# Mutations in an antibody Fv against a transcription elongation factor

The target is a transcription elongation factor: MGGRKRKKVVKRVPKRLPTVFSCPECGGKAVRIDIDREAGTARVKCGRCKLEALIPISSIESAVDAYGKFIDDYYGGGKFIVQRKAAQTS

Starting Fv, with each chain numbered sequentially: VH: EVQLVQSGAEVKKPGSSVKVSCKASGGTFSNLDISWVRQAPGQGLEWMGGIRLVVDTTNYAQKFQGRVTITADESTSTAYMELSSLRSEDTAVYYCARLGISPLGGHSWGQGTLVTVSS VL: NFMLTQPHSVSESPGKTVTISCTRSSGSIGDYDVYWYQQRPGSAPTTVIYRDSERASGVPDRFSGSIDSSSNSASLTISGLKTEDEADYYCQSYDSSTKGYVFGGGTKLTVL

Modelled complex:
């Protein structure tokens, strides 16, 4: 007896939601991540302080994975940061 | 611009614990990465562990795993380092510091806290 | 897990140039930025070089940093030595496996 309508429902796949992350530079909850699968990169941008990074990603990595890489890069020297505010001197 | 001010010197007996505080000012506490670094007399700098407040995670050097606890209190903008089961070789100056931070700001080291472990 | 190895001490005369090496034991020195700290007796360290080669604010241009991938090392070079340069110098880099930091053993610079 195959072809059951809903009796064998697989667990629902979560719908992709916009995810806003905390910014390590300014502390604002304003970081968005745009994945470019074709380029193999994730664009990380803070809407508050305009910190921006381009993070290399594999084809299976998610926005959460890209954020983790961004955080690791930020504290390791920020080599993928492509835009940030000028240094504070005061 | 972030300034780090530490608690005062302590004299402790072997087997006890010490908790050193590190109050941050001049920035947004919730996005700081605060490390703890010690320096025994005549010795070099030794990273003990750190807390990344933006993601609320702690990391410890293997040597100190199980003896060190790093915490933070956002309401007072203060980080803490607690070292347990003290021995005489734990006598050192303990620093809190922001390490690996962008050159856009000045570096931030606390003034150091001398912890002396003696009977 | 890696080590950063520095010479224990270096010395040179005022007006001359000294170079302090910092060699990484495993992995590539170029994977993460190298920082250099100066520590005078009785004082907390202060940063002199960020991100391999960028001088911290207020650091004279006679201080420079560089990376040599072929020897897997970083170098701090101080030209035109002055007596106030006498201090301990530490290199530091990031270890992604521990998400923590590694310091070199430190180098005592004596200016005679």
């Amino acid at each position: 007896m195959g072809g059951r309508k809903r009796k064998k429902v697989v667990k629902r796949v979560p719908k992709r939601l916009p995810t806003v992350f905390s910014c390590p530079e300014c502390g604002g909850k304003a970081v968005r991540i745009d994945i470019d699968r074709e380029a193999g990169t994730a664009r990380v941008k803070c809407g508050r302080c305009k910190l921006e990074a381009l993070i290399p990603i594999s084809s299976i990595e998610s926005a959460v994975d890209a954020y983790g890489k961004f955080i690791d890069d930020y504290y390791g020297g920020g080599k993928f940061i492509v835009q940030r505010k000028a240094a504070q001197t005061s | 611009e972030v300034q780090l001010v530490q608690s005062g010197a302590e004299v402790k007996k072997p087997g006890s614990s010490v908790k050193v505080s590190c109050k941050a000012s001049g920035g947004t506490f919730s996005n700081l990465d605060i490390s703890w670094v010690r320096q025994a007399p005549g010795q070099g700098l030794e990273w003990m562990g750190g807390i990344r407040l933006v993601v609320d995670t702690t990391n410890y050097a293997q040597k100190f795993q199980g003896r060190v606890t790093i915490t933070a209190d956002e309401s007072t903008s203060t980080a803490y380092m607690e070292l347990s089961s003290l021995r005489s070789e734990d006598t050192a100056v303990y620093y809190c510091a922001r390490l690996g931070i962008s050159p856009l700001g000045g570096h931030s080291w606390g003034q150091g806290t001398l912890v002396t472990v003696s009977s | 897990n890696f080590m950063l190895t520095q010479p224990h001490s270096v010395s040179e005369s005022p007006g001359k140039t000294v170079t302090i090496s910092c060699t990484r034991s495993s992995g590539s020195i170029g994977d993460y930025d190298v920082y250099w700290y100066q520590q005078r007796p009785g004082s907390a360290p202060t940063t002199v070089i960020y991100r391999d080669s960028e001088r911290a604010s207020g650091v004279p241009d006679r201080f420079s940093g560089s990376i040599d991938s072929s020897s897997n090392s970083a170098s701090l070079t101080i030209s035109g030595l002055k007596t106030e340069d006498e201090a301990d110098y530490y290199c530091q880099s990031y270890d992604s496996s521990t998400k923590g930091y590694v310091f070199g053993g430190g180098t005592k610079l004596t200016v005679l």

All structures, gains, losses and neutral effects described here are computed, not measured.

## Heavy L104R

Changing L to R at heavy position 104, in CDR-H3, is predicted to be neutral. Leucine only grazes target E25 and A87, and arginine is similarly peripheral beside A87 and Q88. Its charge finds no steady partner, and the starting design remains the template.

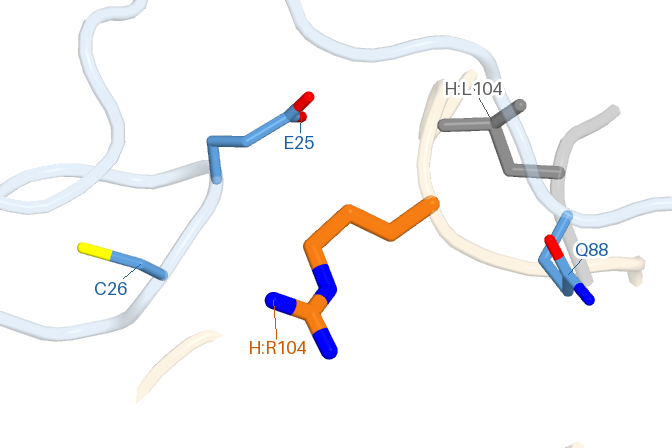
Heavy L104R near target E25, C26 and Q88, with the old side chain gray, the new one orange and target residues blue. Throughout, dashed lines are the polar contacts of just the one model drawn; the description keeps to bonds found in a majority of the models.

## Heavy V54L and L104K

Combining V to L at heavy position 54 (CDR-H2) with L to K at heavy position 104 ranks worse. V54 rests against target S22 and P24, whereas the variant cannot be placed reliably. Leucine may crowd this loop, but the mutations are not tested separately.

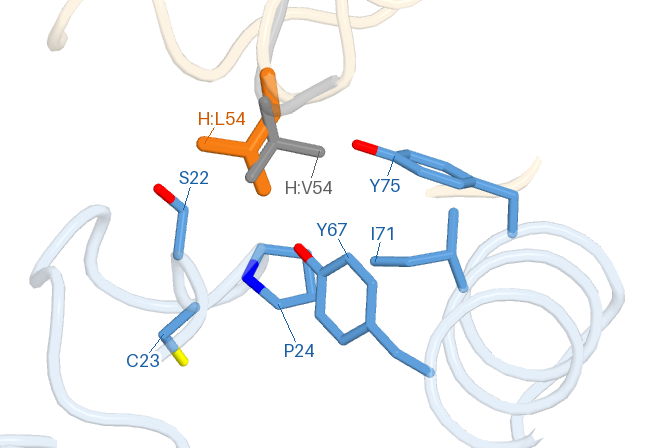
Heavy V54L near target S22, P24, Y67 and I71.

## Light Y94E

In CDR-L3, Y to E at light position 94 is predicted to be deleterious. The tyrosine hydrogen-bonds to target D72 and lies against D72 and G76. The variant has no dependable pose, plausibly because it removes the ring and sets a negative charge beside D72.

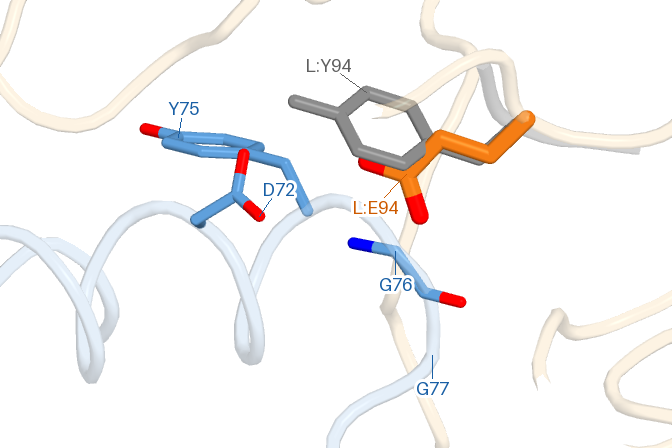
Light Y94E, overlaid on the template pose, near target D72, Y75 and G76.

## Heavy S30N and P103L

The variant with S to N at heavy position 30 (CDR-H1) and P to L at heavy position 103 (CDR-H3) ranks better. Neither residue at position 30 makes steady contact. P103 only brushes target A87, while L103 meets E25 and R84 in a shifted pose. Leucine may suit the aliphatic stems of these side chains, although its effect is not isolated. Both mutations enter the template.

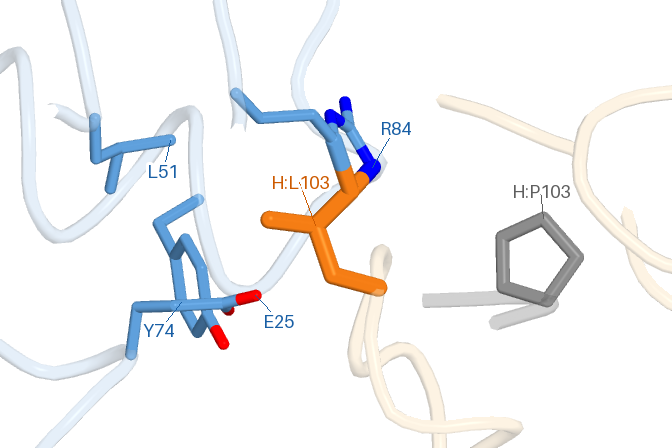
Heavy P103L near target E25, L51, Y74 and R84.

## Light Y94V

Mutating Y to V at light position 94 ranks worse. No convincing arrangement replaces the tyrosine's contacts with target D72 and G76. Because uncharged valine and acidic glutamate both lose ground, the missing ring and hydroxyl are a likelier explanation than repulsion alone.

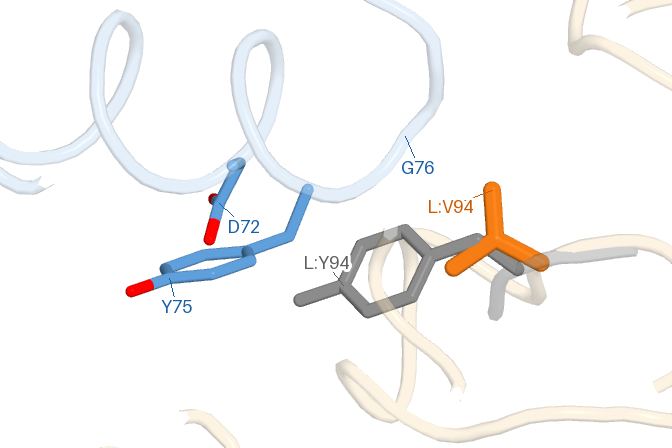
Light Y94V near target D72, Y75 and G76.

## Heavy G26L and N31Y

Together, G to L at heavy position 26 and N to Y at heavy position 31, both in CDR-H1, are predicted to be strongly deleterious. G26 has no steady contact, but N31 hydrogen-bonds to the backbone of target P24 and E25 and touches P24 and G27. The variant's placement is uncertain. Tyrosine may be too bulky here, or losing glycine may distort the CDR.

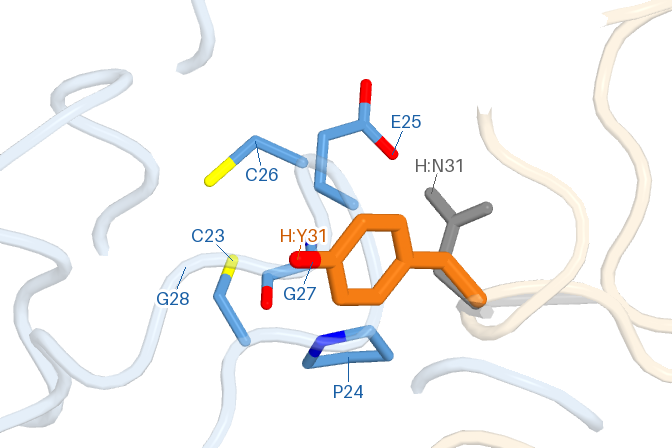
Heavy N31Y, overlaid on the template pose, near target P24, E25 and G27.

## Heavy L104R alongside N30 and L103

On the current template, L to R at heavy position 104 ranks better and is retained. Leucine contacts target A87, whereas arginine forms a salt bridge with E25. The pose shifts, light D33 gains a salt bridge to target R84, and light Y94 reaches target Y75. This mutation was neutral earlier, so its benefit appears to depend on heavy N30, L103 or both.

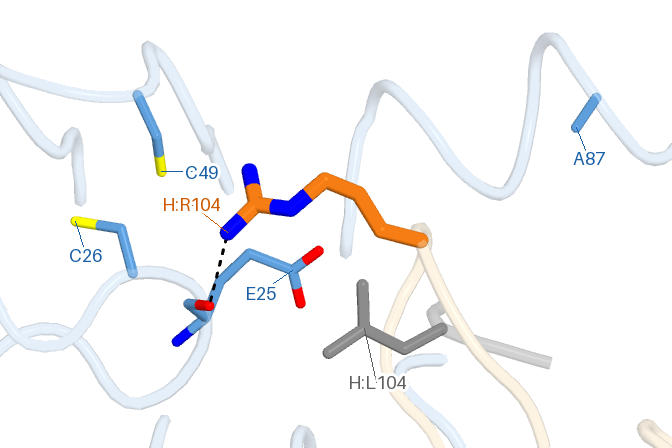
Heavy L104R near target E25, C26 and A87.

## Heavy L53S

The CDR-H2 mutation L to S at heavy position 53 is predicted to be beneficial and joins the template. Neither side chain steadily engages the target, suggesting an indirect effect through neighboring residues. Heavy D33 gains a hydrogen bond to target Y75, heavy V54 exchanges target S22 for G27, and heavy V55 meets target P24.

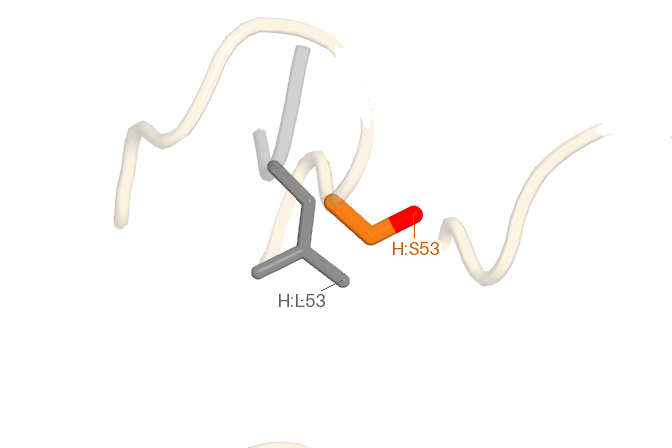
Heavy L53S, with no target residue close enough to draw.

## Heavy I101W

With I to W at heavy position 101, in CDR-H3, the ranking is essentially unchanged, and the template stands. Isoleucine skims target Y74, while tryptophan spreads across L51, Y74, G77, I81 and R84. Heavy S102 and L103 also gain hydrogen bonds to target E25. However, heavy D33 loses its hydrogen bond to target Y75 and heavy L103 leaves target R84, which may offset the gains.

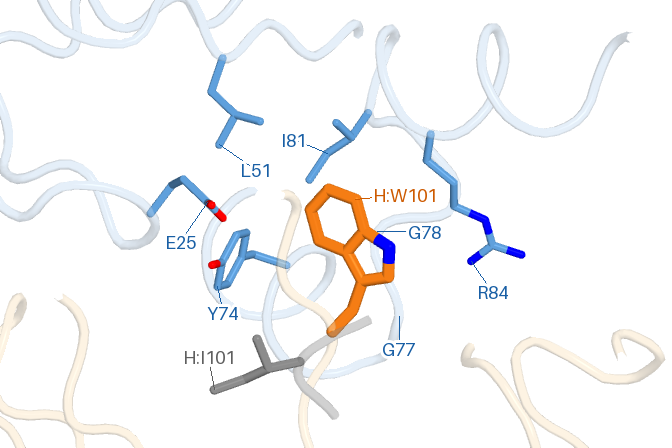
Heavy I101W near target L51, Y74, I81 and R84.

## Heavy G100D and light Y32W

Pairing G to D at heavy position 100 (CDR-H3) with Y to W at light position 32 (CDR-L1) ranks far worse. Aspartate contacts target Y75 more fully than glycine does, and tryptophan preserves the tyrosine's contacts with target D72 and G76. These contacts do not explain the large drop, though partly burying a carboxylate could be costly.

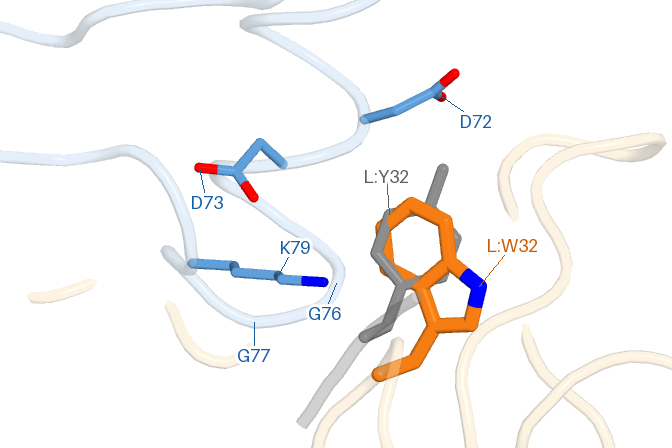
Light Y32W near target D72, G76 and K79.

## Heavy N30S and I101H

Reverting N to S at heavy position 30 while changing I to H at heavy position 101 is predicted to be neutral. Both original side chains make only marginal contact. Serine hydrogen-bonds to the backbone of target E25 and touches C26, and histidine settles against target Y74. The added contacts bring no evident advantage, and neither mutation is kept.

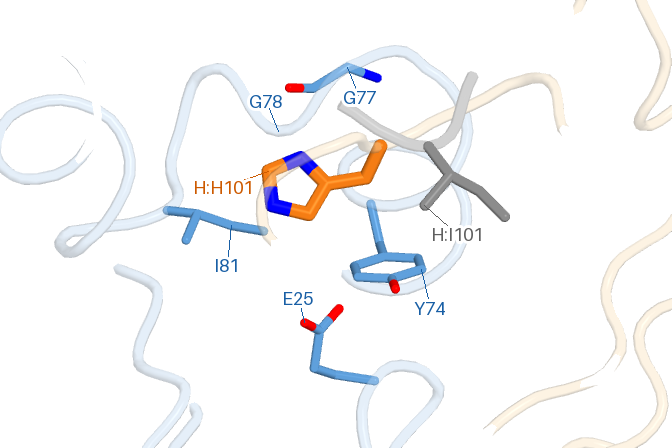
Heavy I101H near target Y74, G77 and I81.

## Heavy I101Y and L103P

A variant carrying I to Y at heavy position 101 and L to P at heavy position 103 ranks worse. Y101 makes a backbone hydrogen bond with target Y74 and lies along Y74, G77 and I81. Proline contacts target E25, where leucine contacted R84. As the pose shifts, heavy D33 loses its hydrogen bond to target Y75, heavy V55 leaves target P24, and light D33 loses its salt bridge to target K79. Proline may constrain the loop unfavorably, but tyrosine could also contribute.

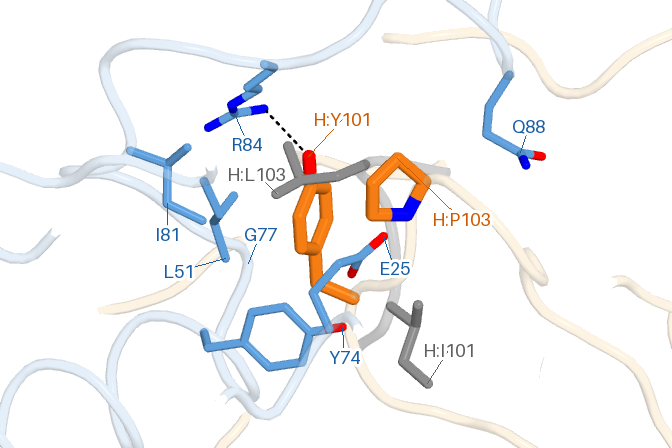
Heavy I101Y and L103P near target E25, Y74, I81 and R84.

## Light R51N and Y101I

Introducing R to N at light position 51 (CDR-L2) and Y to I at light position 101 (CDR-L3) is predicted to be deleterious. Asparagine keeps contact with target R84 while removing a like charge beside it. Isoleucine cannot replace the tyrosine's hydrogen bond to the backbone of target Y75 and makes no steady contact. That loss may outweigh any electrostatic relief, although the effects are not separated.

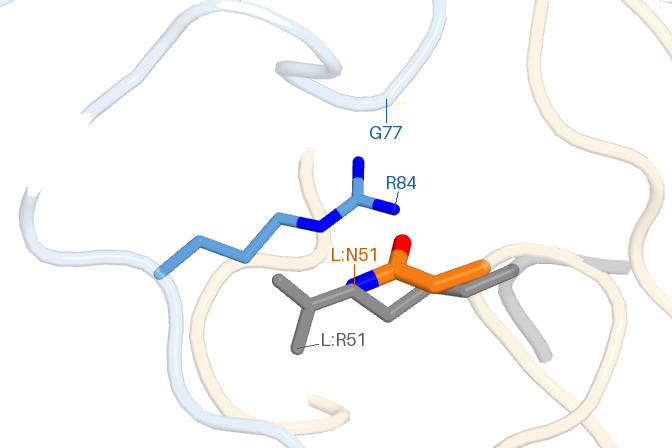
Light R51N near target G77 and R84.

## Heavy R104K and light E54W

The combination of R to K at heavy position 104 and E to W at light position 54 (CDR-L2) ranks about level with the template and is not adopted. In this template, R104 no longer holds a steady target contact, and lysine finds none either. Tryptophan replaces the glutamate's hydrogen bond to target Q88 with packing, perhaps an even exchange. Heavy I101 gains contacts with target Y74, G78 and I81 without net benefit.

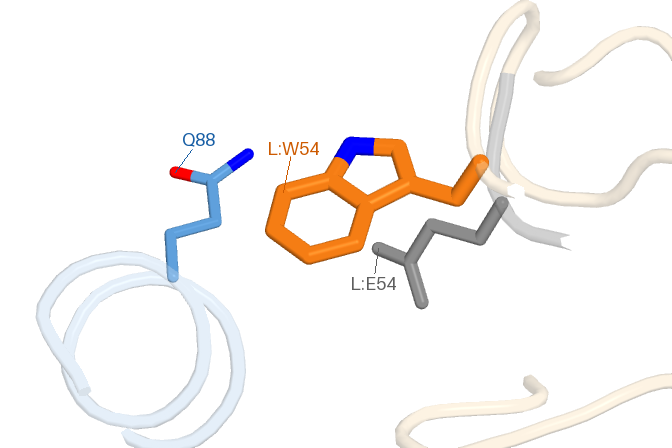
Light E54W beside target Q88.

## Light E54G

On its own, E to G at light position 54 ranks worse. The hydrogen bond to target Q88 disappears, although heavy L103 gains contact with target E25. Given the tolerated tryptophan variant, this position may need a side chain that reaches Q88 more than it needs a charge.

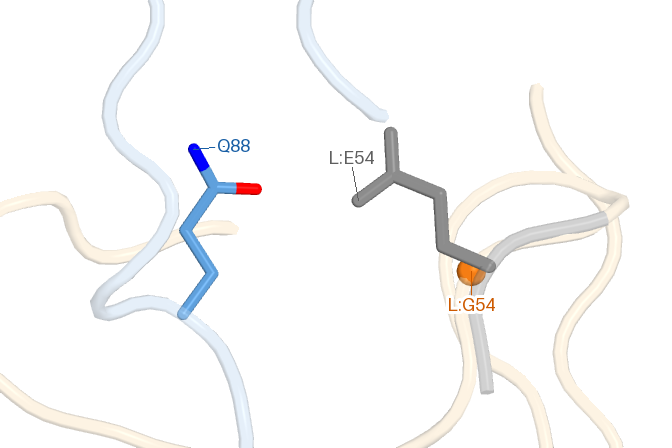
Light E54G beside target Q88.

## Final design and target preferences

The best design carries heavy S30N, L53S, P103L and L104R with an unchanged light chain. It ranks far better than the start, and its interface is predicted with confidence.

Final sequence: VH: EVQLVQSGAEVKKPGSSVKVSCKASGGTFNNLDISWVRQAPGQGLEWMGGIRSVVDTTNYAQKFQGRVTITADESTSTAYMELSSLRSEDTAVYYCARLGISLRGGHSWGQGTLVTVSS VL: NFMLTQPHSVSESPGKTVTISCTRSSGSIGDYDVYWYQQRPGSAPTTVIYRDSERASGVPDRFSGSIDSSSNSASLTISGLKTEDEADYYCQSYDSSTKGYVFGGGTKLTVL

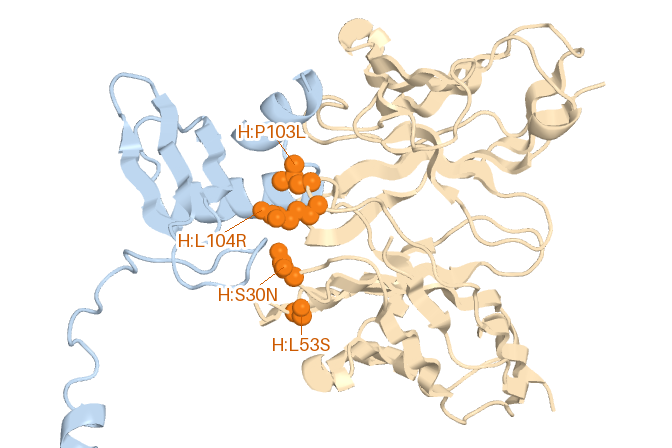
The final complex, with the target pale blue, the binder pale orange and the mutated side chains as orange spheres.

The predictions favor aromatic and hydrogen-bonding side chains around target D72, Y75 and G76, supplied by light Y32, Y94 and Y101 and heavy D33 and R52. Complementary charges surround this patch: light K99 pairs with target D72, light D33 with target K79 and R84, and light D52 with target K79. At the edge, light position 54 appears to need enough reach for target Q88.

The target loop around P24 is matched by compact residues, namely polar heavy N31 and nonpolar heavy V54 and V55, with serine preferred to leucine at neighboring position 53. Heavy L103 is favored together with N30, and in that background so is a basic residue at heavy position 104, although its salt bridge does not persist.

The predictions disfavor glutamate or valine at light position 94 and glycine at light position 54. Paired mutations also caution, less conclusively, against added bulk at heavy positions 31 and 54, an acid at heavy position 100, proline at heavy position 103 and loss of light Y101. Larger rings at heavy position 101 add contacts, but no variant carrying one ranks better.